# Minibinder design against a gammaproteobacterial glycosidase

The starting design was an 89-residue helical minibinder that sat with its first two helices against surface loops of the target, a glycosidase from Gammaproteobacteria. All structures and binding outcomes here were predicted by a model, and none was measured in an assay.

Target sequence: MKTKVLATLILAATLAGCAGNPANDTAAASAVSNSPVASCNLPDVAGSGPVRPPMYVTGTFSDGQWMHQEHRRMSYKGDGIYQVIMNNEAGPVNFQFASMGWKPQFTVSGRQLTVGQEGKLIRGGFMKDTRINFTDSGRYVWGFQVDAEGKPKLAAIAQCAE

Starting binder: QYTFMSIARHFYYSLKAAGLEEAKEELFNIMDESEDEDEAIKMFKVLKLMRRVLKQKGLSKSFKKNLKKMYKRVKKMYKEAKKEEEEEQ

Predicted starting complex, target first:
């Protein structure tokens, strides 16, 4: 059985993607190498999840430094996962995930995150920002996950396909 | 939407650029309190720090002008926060 069903099977298609050229893998494989937290195709779910106040990505964005903006408001995706998909420019960004009142606020342990890689999420604080560098402008999912009690677990940011 | 936190960040960078390291560290300590600390208490402490900095000699005119603008904004937020607390009582 050699049909396109293998493309729908859980096994074979992913191995072919992993064998790509390292330079091309960095640019093209971001969405494939990500956890569910940074999957660009998670459906919306009912409810607001364990984090009660609306959460935002806030940071050094060119259209609003450390503001809470509607297009950076995150949606609940189930399993403690919160995401927003937004376009951002190439270059460095310092950011946190935060409510309007900054309760809660979350940052990545070590204060640095790499596109396409998971980071350990921890409670944030004043000036305890995460740095990330975007090699390309484009469309990105910004995601974090908390446990059932709302305690931070992990974050990831990945480029989405057009 | 800007917040008290965003103004505090601008104040921190202004102090750093002016070389006012003791005031910068004091601001960090005020803001690095527990998540449960009343924001109006933080605003009050920040306003006191701003007034002490404004009394220092040798500040540039642009620094003083910008700090006065930040002071007015935090004072407005503080008055609004105190009014809300009175309405909740």
């Amino acid at each position: 059985m050699k049909t396109k069903v293998l493309a729908t099977l859980i096994l074979a298609a992913t191995l072919a993607g992993c064998a790509g050229n390292p330079a091309n893998d960095t640019a093209a494989a971001s969405a494939v190498s990500n956890s569910p937290v940074a999957s660009c195709n998670l459906p919306d779910v009912a409810g607001s999840g364990p984090v009660r106040p609306p959460m935002y990505v806030t940071g050094t964005f060119s259209d609003g430094q450390w503001m809470h903006q509607e297009h950076r408001r995150m949606s609940y995706k189930g399993d403690g996962i919160y995401q927003v998909i937004m376009n951002n420019e190439a270059g460095p960004v310092n950011f946190q995930f935060a409510s309007m009142g900054w309760k809660p606020q979350f940052t990545v342990s070590g204060r640095q995150l790499t596109v396409g890689q998971e980071g350990k999420l921890i409670r944030g604080g004043f000036m305890k920002d995460t740095r990330i560098n975007f090699t390309d402008s484009g469309r990105y999912v910004w995601g974090f996950q908390v446990d059932a009690e709302g305690k931070p677990k992990l974050a990831a940011i990945a480029q989405c396909a057009e | 939407q800007y917040t008290f936190m965003s103004i505090a960040r601008h104040f921190y960078y202004s102090l750093k650029a002016a070389g006012l390291e003791e005031a910068k560290e004091e601001l960090f300590n005020i803001m690095d309190e527990s998540e449960d600390e009343d924001e109006a208490i933080k605003m009050f402490k920040v306003l006191k720090l701003m007034r002490r900095v404004l009394k220092q000699k040798g500040l540039s005119k642009s620094f003083k002008k910008n700090l006065k603008k930040m002071y007015k904004r935090v004072k407005k937020m503080y008055k609004e926060a105190k009014k809300e607390e009175e309405e909740e009582q």

The binder's M5, A8, R9, Y12, F28 and M31 surrounded the target's F126. Its first helix also covered the target's W66, W102 and M127. Salt bridges joined binder R9, D32 and E35 to target D129, K128 and R123, respectively. Each step mutated the best binder so far, called the parent sequence, and was compared with it.

Step 1. M5E/E80R changed a first-helix methionine that lay against the target's W102 and F126, along with a fourth-helix glutamate outside the interface. Predicted affinity was essentially unchanged, and the parent sequence stayed. E5 touched the same aromatic residues, so its methylene groups may have supplied enough of the packing that methionine had provided. R80 made no lasting contact.

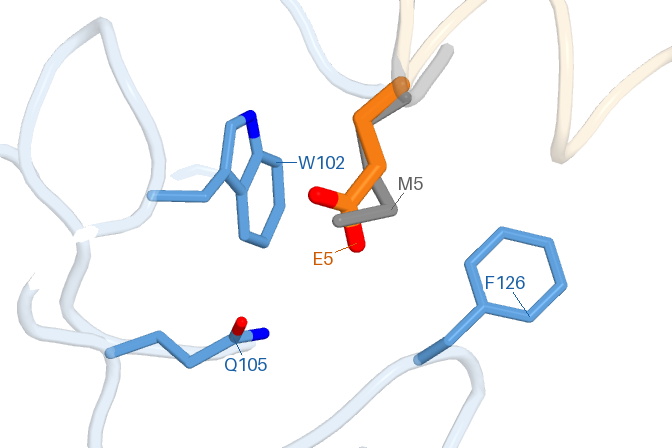
M5E near the target's W102, Q105 and F126, with the old side chain in gray, the new one in orange and target residues in blue. Throughout, dashed lines are the polar contacts of just the one model drawn; only those that persist from model to model count as bonds in the text.

Step 2. T3D/R9F altered two first-helix residues. T3 had grazed the target's H68, M100 and W102, while R9 had lain across its W66, F126 and M127 and paired with D129. The variant came out behind in the prediction and was dropped. The model could not place it reliably. Phenylalanine offers D129 no polar partner, which may have mattered, although the new charge at position 3 could also have contributed.

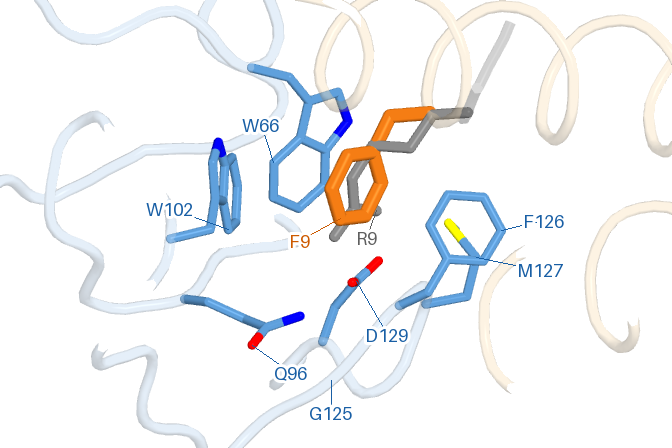
R9F with the target's W66, F126, M127 and D129.

Step 3. A8Y/D32E enlarged a first-helix alanine touching the target's F126 and lengthened the second-helix aspartate paired with its K128. The variant performed about as well as the parent sequence in silico and was not kept. Y8 still met F126, and E32 retained the salt bridge while adding a hydrogen bond to the F126 backbone. Binder F4 gained contact with target G101 and W102, but binder R9 lost F126, so gains and losses may have cancelled.

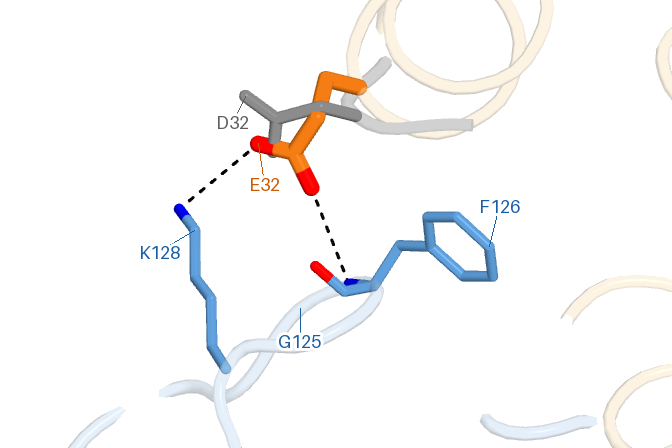
D32E beside the target's G125, F126 and K128.

Step 4. T3V/R9A/D32W replaced the lightly engaged T3 and the binder's partners for the target's D129 and K128. Predicted affinity decreased sharply, and the mutations were discarded. No dependable binding geometry emerged. Alanine is too short to cover the surface that R9 had covered, and neither it nor tryptophan can form a salt bridge. These losses were plausible causes, but they could not be separated.

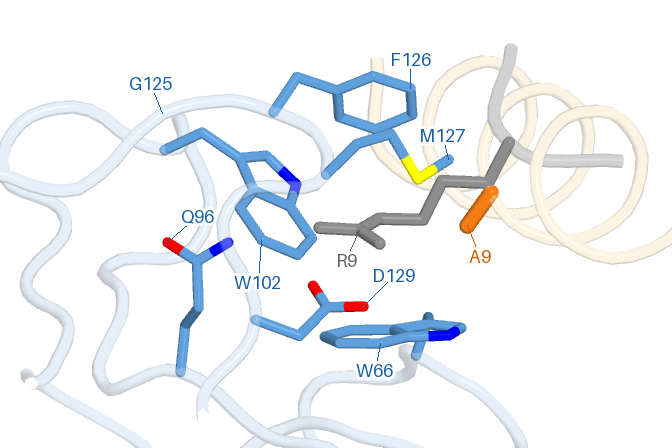
R9A with the target's W66, F126, M127 and D129.

Step 5. S6P/Y13F changed first-helix residues resting on the target's W66 and M127, respectively. The pair outperformed the parent sequence in silico, and both mutations were carried forward. P6 and F13 kept the same partners. Each substitution removed a hydroxyl next to a hydrophobic side chain, and proline rings often stack well on tryptophan. Either effect might have accounted for the gain.

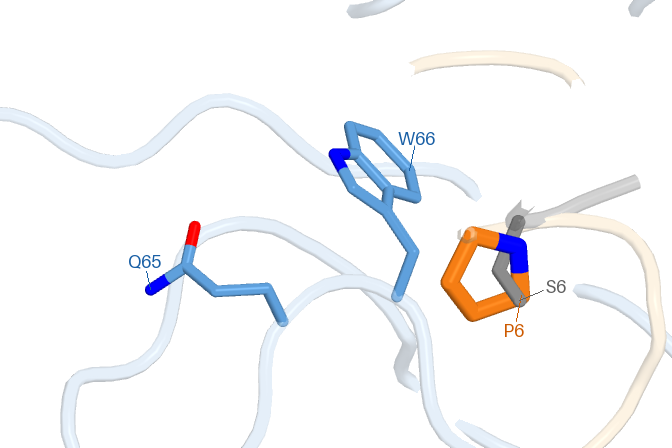
S6P beside the target's Q65 and W66.

Step 6. R9H/Y12F/E35Q changed the arginine paired with the target's D129, a first-helix tyrosine against its F126 and M127, and a loop glutamate that now only skirted its K103, R123 and G124. The combination came out far behind in the prediction and was rejected. Its placement was too uncertain to assign contacts. Histidine is shorter than arginine and usually neutral, so it may have failed to reach D129, though the other mutations were not tested alone.

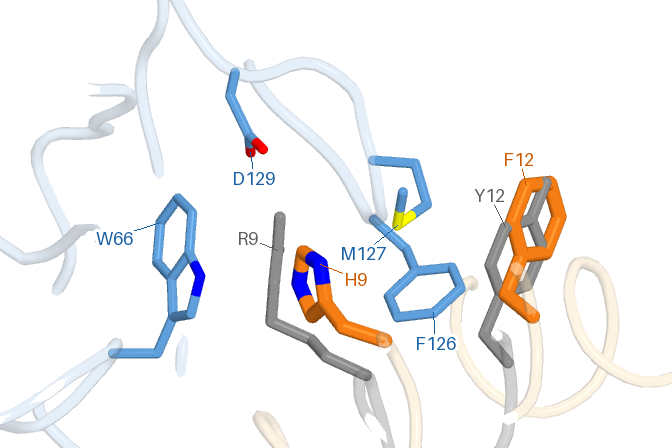
R9H and Y12F with the target's W66, F126, M127 and D129.

Step 7. R9Y/F44Y put tyrosine in place of the arginine spanning the target's W66, F126, M127 and D129, and of a third-helix phenylalanine with no stable target contact. The pair was predicted to destabilize the complex greatly, so the parent sequence stood. Yet Y9 lay against all those target residues and hydrogen-bonded to D129 and the M127 backbone, while Y44 stayed off the interface. The contacts did not explain the drop. Loss of the salt bridge in this setting, or disturbance of the binder's fold by Y44, were possibilities.

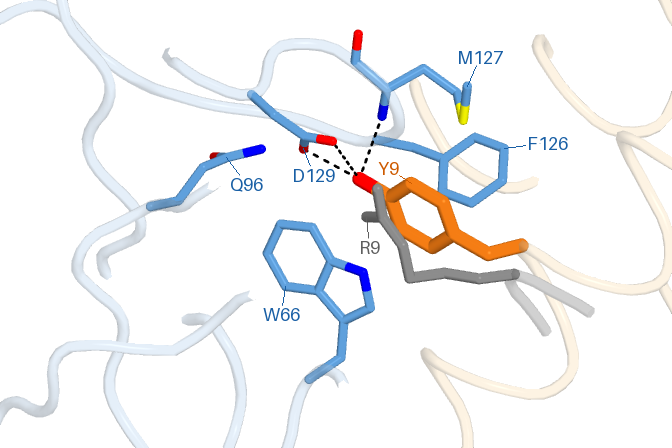
R9Y among the target's W66, Q96, F126, M127 and D129.

Step 8. T3L/R73Q replaced a threonine in glancing contact with the target's W66, H68, M100 and W102, and a fourth-helix arginine away from the interface. Predicted affinity increased, and the variant became the parent sequence. L3 settled against the target's M67, while Q73 made no steady contact. Binder Q1 lost its hold on target H68 and M100, and binder Y2 left M67. Leucine against methionine is a good hydrophobic match and may have outweighed those losses, although R73Q could have helped too.

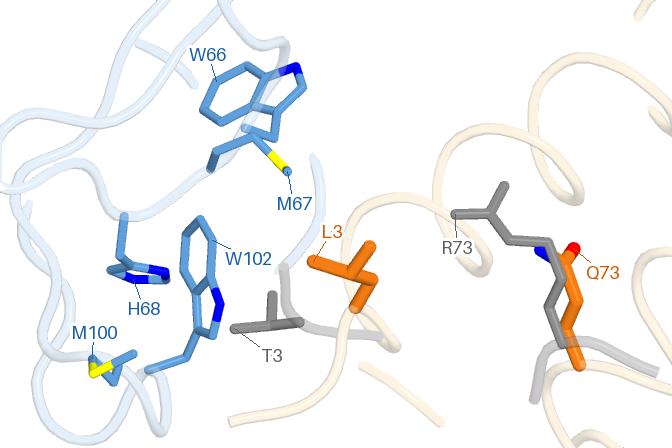
T3L and R73Q, shown with the target's W66, M67, H68, M100 and W102.

Step 9. E35T/E37Q neutralized two loop glutamates. Both had brushed the target's K103, and E35 had also been near its R123 and G124. The prediction put the variant level with the parent sequence, which was retained. T35 only skimmed K103, and the backbone of Q37 hydrogen-bonded to it. A backbone bond needs no particular side chain, and the charges on this loop appeared to add little.

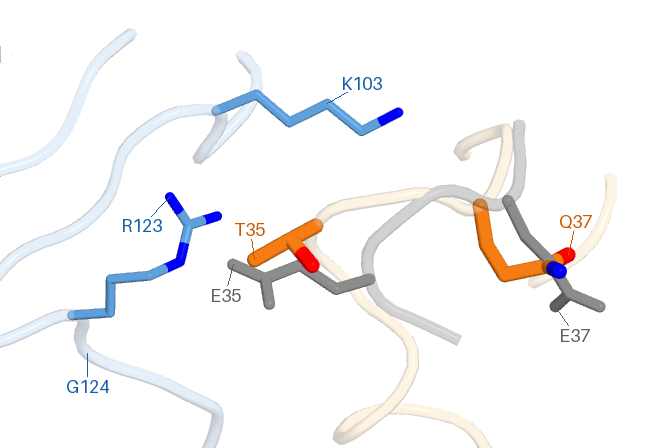
E35T and E37Q near the target's K103, R123 and G124.

Step 10. L27F/M31F introduced two rings into the second helix, where L27 had made no steady target contact and M31 had touched the target's F126. The variant underperformed in silico and was set aside. Both phenylalanines reached F126, but binder A8 lost contact with it and binder L3 came away from target M67. The added bulk may have pushed the first helix out of position.

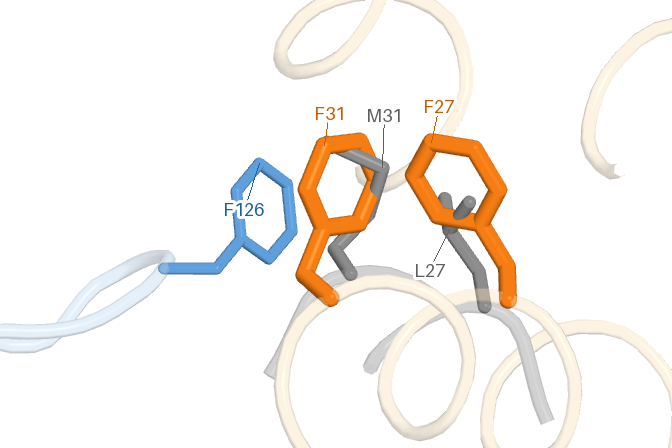
L27F and M31F around the target's F126.

Step 11. A8W/R9H changed neighboring first-helix residues, the alanine against the target's F126 and the arginine bridging to its D129. A large decrease in predicted affinity left the parent sequence in place. The model found no trustworthy arrangement of the two chains. This echoed step 6, which also contained R9H, and strengthened the suspicion that histidine fitted poorly there. Crowding by tryptophan could not be excluded.

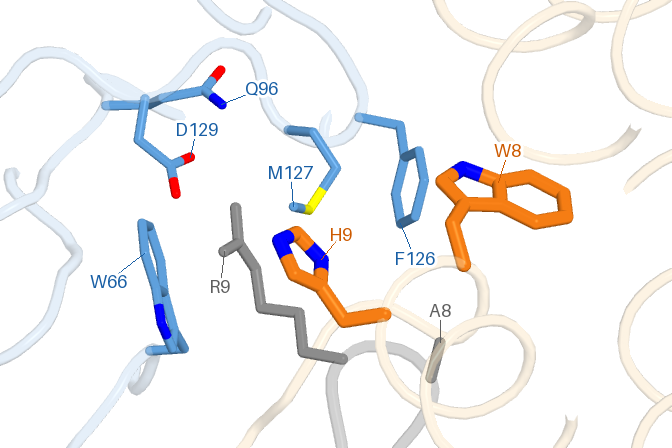
A8W and R9H with the target's W66, F126, M127 and D129.

Step 12. P6Y/E35Y replaced the proline on the target's W66 and the loop glutamate loosely adjoining its K103, R123 and G124. This pair fell well behind in the prediction and was not adopted. Y6 touched the target's Q65 instead of W66. Y35 lay against target Q105 and R123 and hydrogen-bonded to the Q105 backbone, and binder Y2 regained target M67. Since both serine and proline had reached W66, tyrosine may have been too large for that spot, and the new contacts evidently did not compensate for whatever was lost.

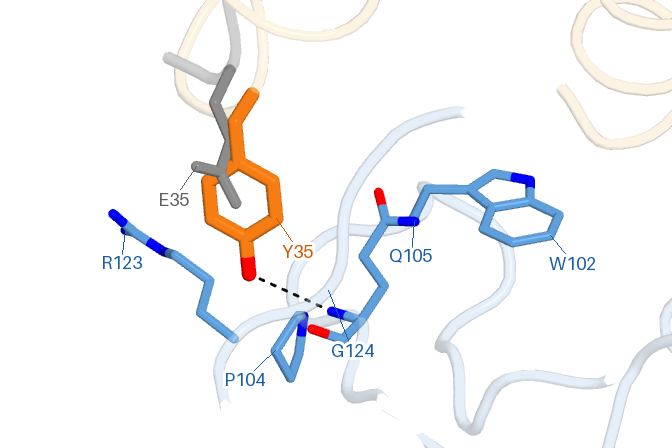
E35Y near the target's P104, Q105 and R123.

Step 13. A8M/R9Y/F13M reworked the first helix, where A8 had touched the target's F126, R9 had spanned its W66, F126, M127 and D129, and F13 had rested on its M127. The trio came out ahead in the prediction and formed the new parent sequence. M8 met F126, M13 only grazed M127, and binder P6 gained target M67. Y9 made the contacts seen in step 7, plus a hydrogen bond to the target's Q96. Given the opposite outcome in that step, tyrosine's value may have depended on its neighbors, or F44Y may have caused the earlier loss. No single mutation could be credited.

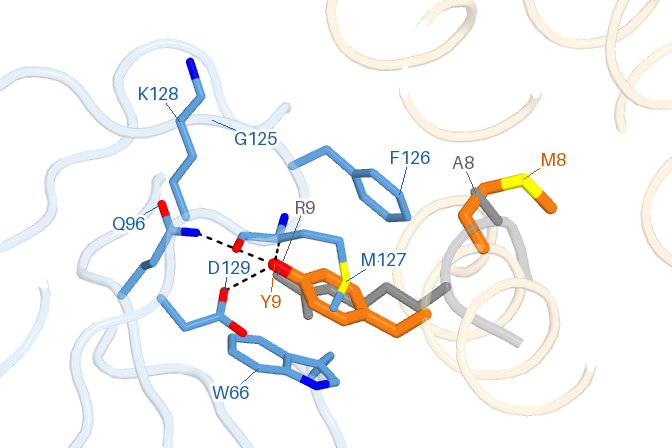
A8M and R9Y with the target's W66, Q96, F126, M127 and D129.

Step 14. Y2A/F28Y changed an N-terminal tyrosine lying on the target's M100 and a second-helix phenylalanine that now lay on its M127. The mutations were predicted to destabilize the complex and were dropped. Y28 kept the M127 contact, whereas A2 came only loosely near target H68, M100 and W102. Losing the ring that had covered M100 seemed the likelier cause.

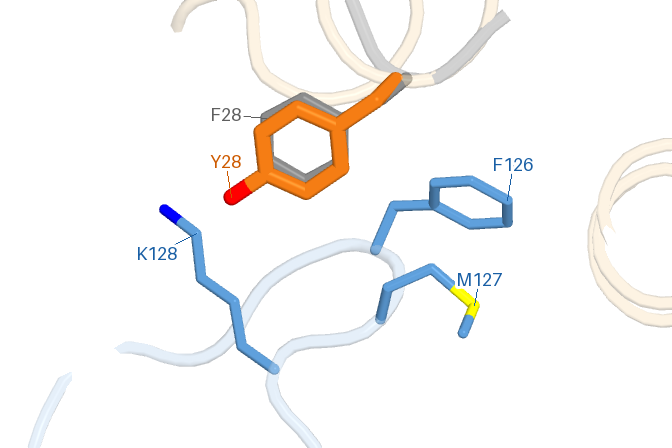
F28Y beside the target's F126, M127 and K128.

Step 15. Q1S/I41E altered the first residue and a third-helix isoleucine, neither of which had a persistent target contact in the parent sequence. Predicted affinity decreased, and neither mutation was kept. The new residues also stayed clear of the target, so the contacts offered no explanation. If I41 helped hold the helices together, a charge there might have unsettled the fold.

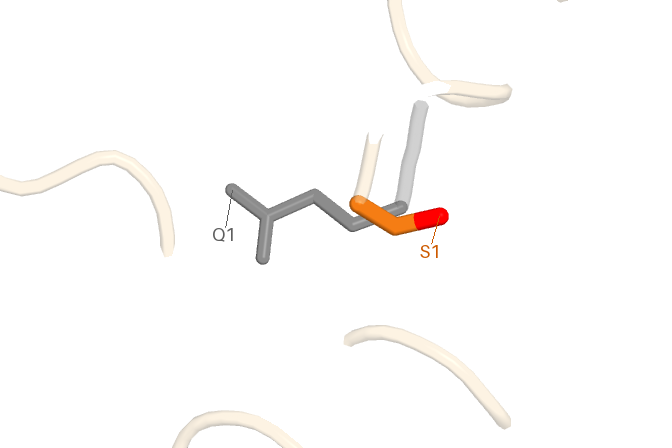
Q1S, with no target residue close enough to be drawn.

Step 16. F28Y/S62R combined a change to the ring on the target's M127 with one at a fourth-helix serine outside the interface. In silico the variant neither outperformed nor underperformed the parent sequence, which remained. Y28 again touched M127, and R62 found no target partner. The extra hydroxyl thus seemed tolerated, pointing further toward Y2A as the liability in step 14.

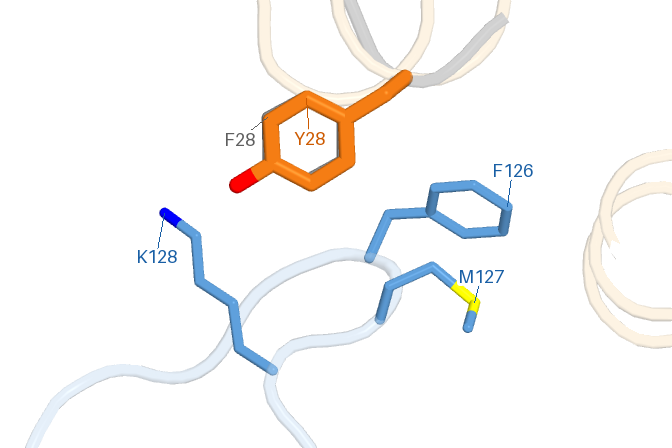
F28Y with the target's F126, M127 and K128.

Step 17. E35A/E39D changed a loop glutamate, which in this parent sequence paired with the target's R123 and bonded through its backbone to K103, and a third-helix glutamate with no steady contact. Predicted affinity held about level, and the variant was not carried forward. A35 and D39 only brushed target K103, with D39 also near G101. Meanwhile binder Q1 picked up target M67 and the H68 backbone, and binder Y2 reached G101. The R123 salt bridge was either dispensable or offset by these gains.

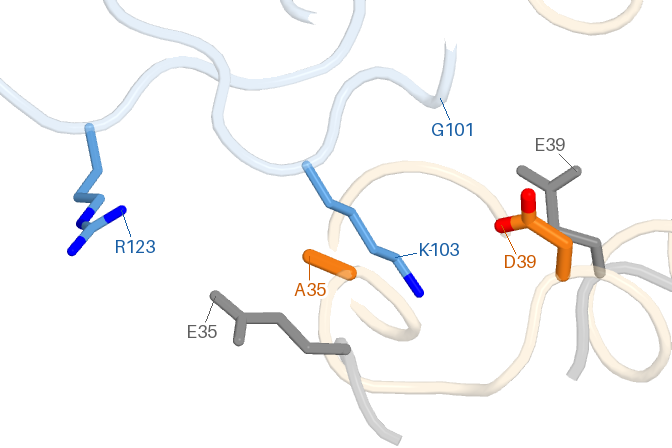
E35A and E39D near the target's G101, K103 and R123.

The best design was the one from step 13, which differed from the start by T3L/S6P/A8M/R9Y/Y13M/R73Q. It came out far ahead of the starting design in the prediction, with a confidently modelled interface.

Final binder: QYLFMPIMYHFYMSLKAAGLEEAKEELFNIMDESEDEDEAIKMFKVLKLMRRVLKQKGLSKSFKKNLKKMYKQVKKMYKEAKKEEEEEQ

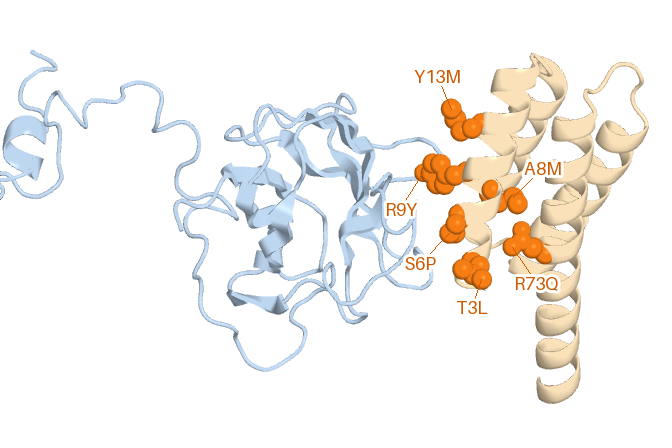
The whole final complex, with the target in pale blue, the binder in pale orange and side chains that differ from the start as orange spheres.

The predictions favored a largely hydrophobic surface around the target's F126 and M127, supplied by binder M5, M8, Y9, Y12, F28 and M31. Position 9 appeared to need a side chain that could both cover W66, F126 and M127 and donate a hydrogen bond to D129. Arginine did so, as did tyrosine in the company of M8 and M13, where it also reached the target's Q96. Every variant with alanine, phenylalanine or histidine there fell behind, though always alongside other mutations.

Toward the binder's N-terminus, the predictions favored a ring at position 2 for the target's M100, leucine at 3 for M67, and a compact residue such as proline at 6 for W66. Aspartate and glutamate at binder position 32 both paired with the target's K128, while the charge at 35 seemed optional. They disfavored the variants with paired phenylalanines at 27 and 31, tyrosines at 6 and 35, or glutamate at 41, a position away from the interface. Additional contacts alone did not guarantee better predicted binding, particularly when existing ones around F126, W66 or M67 were lost.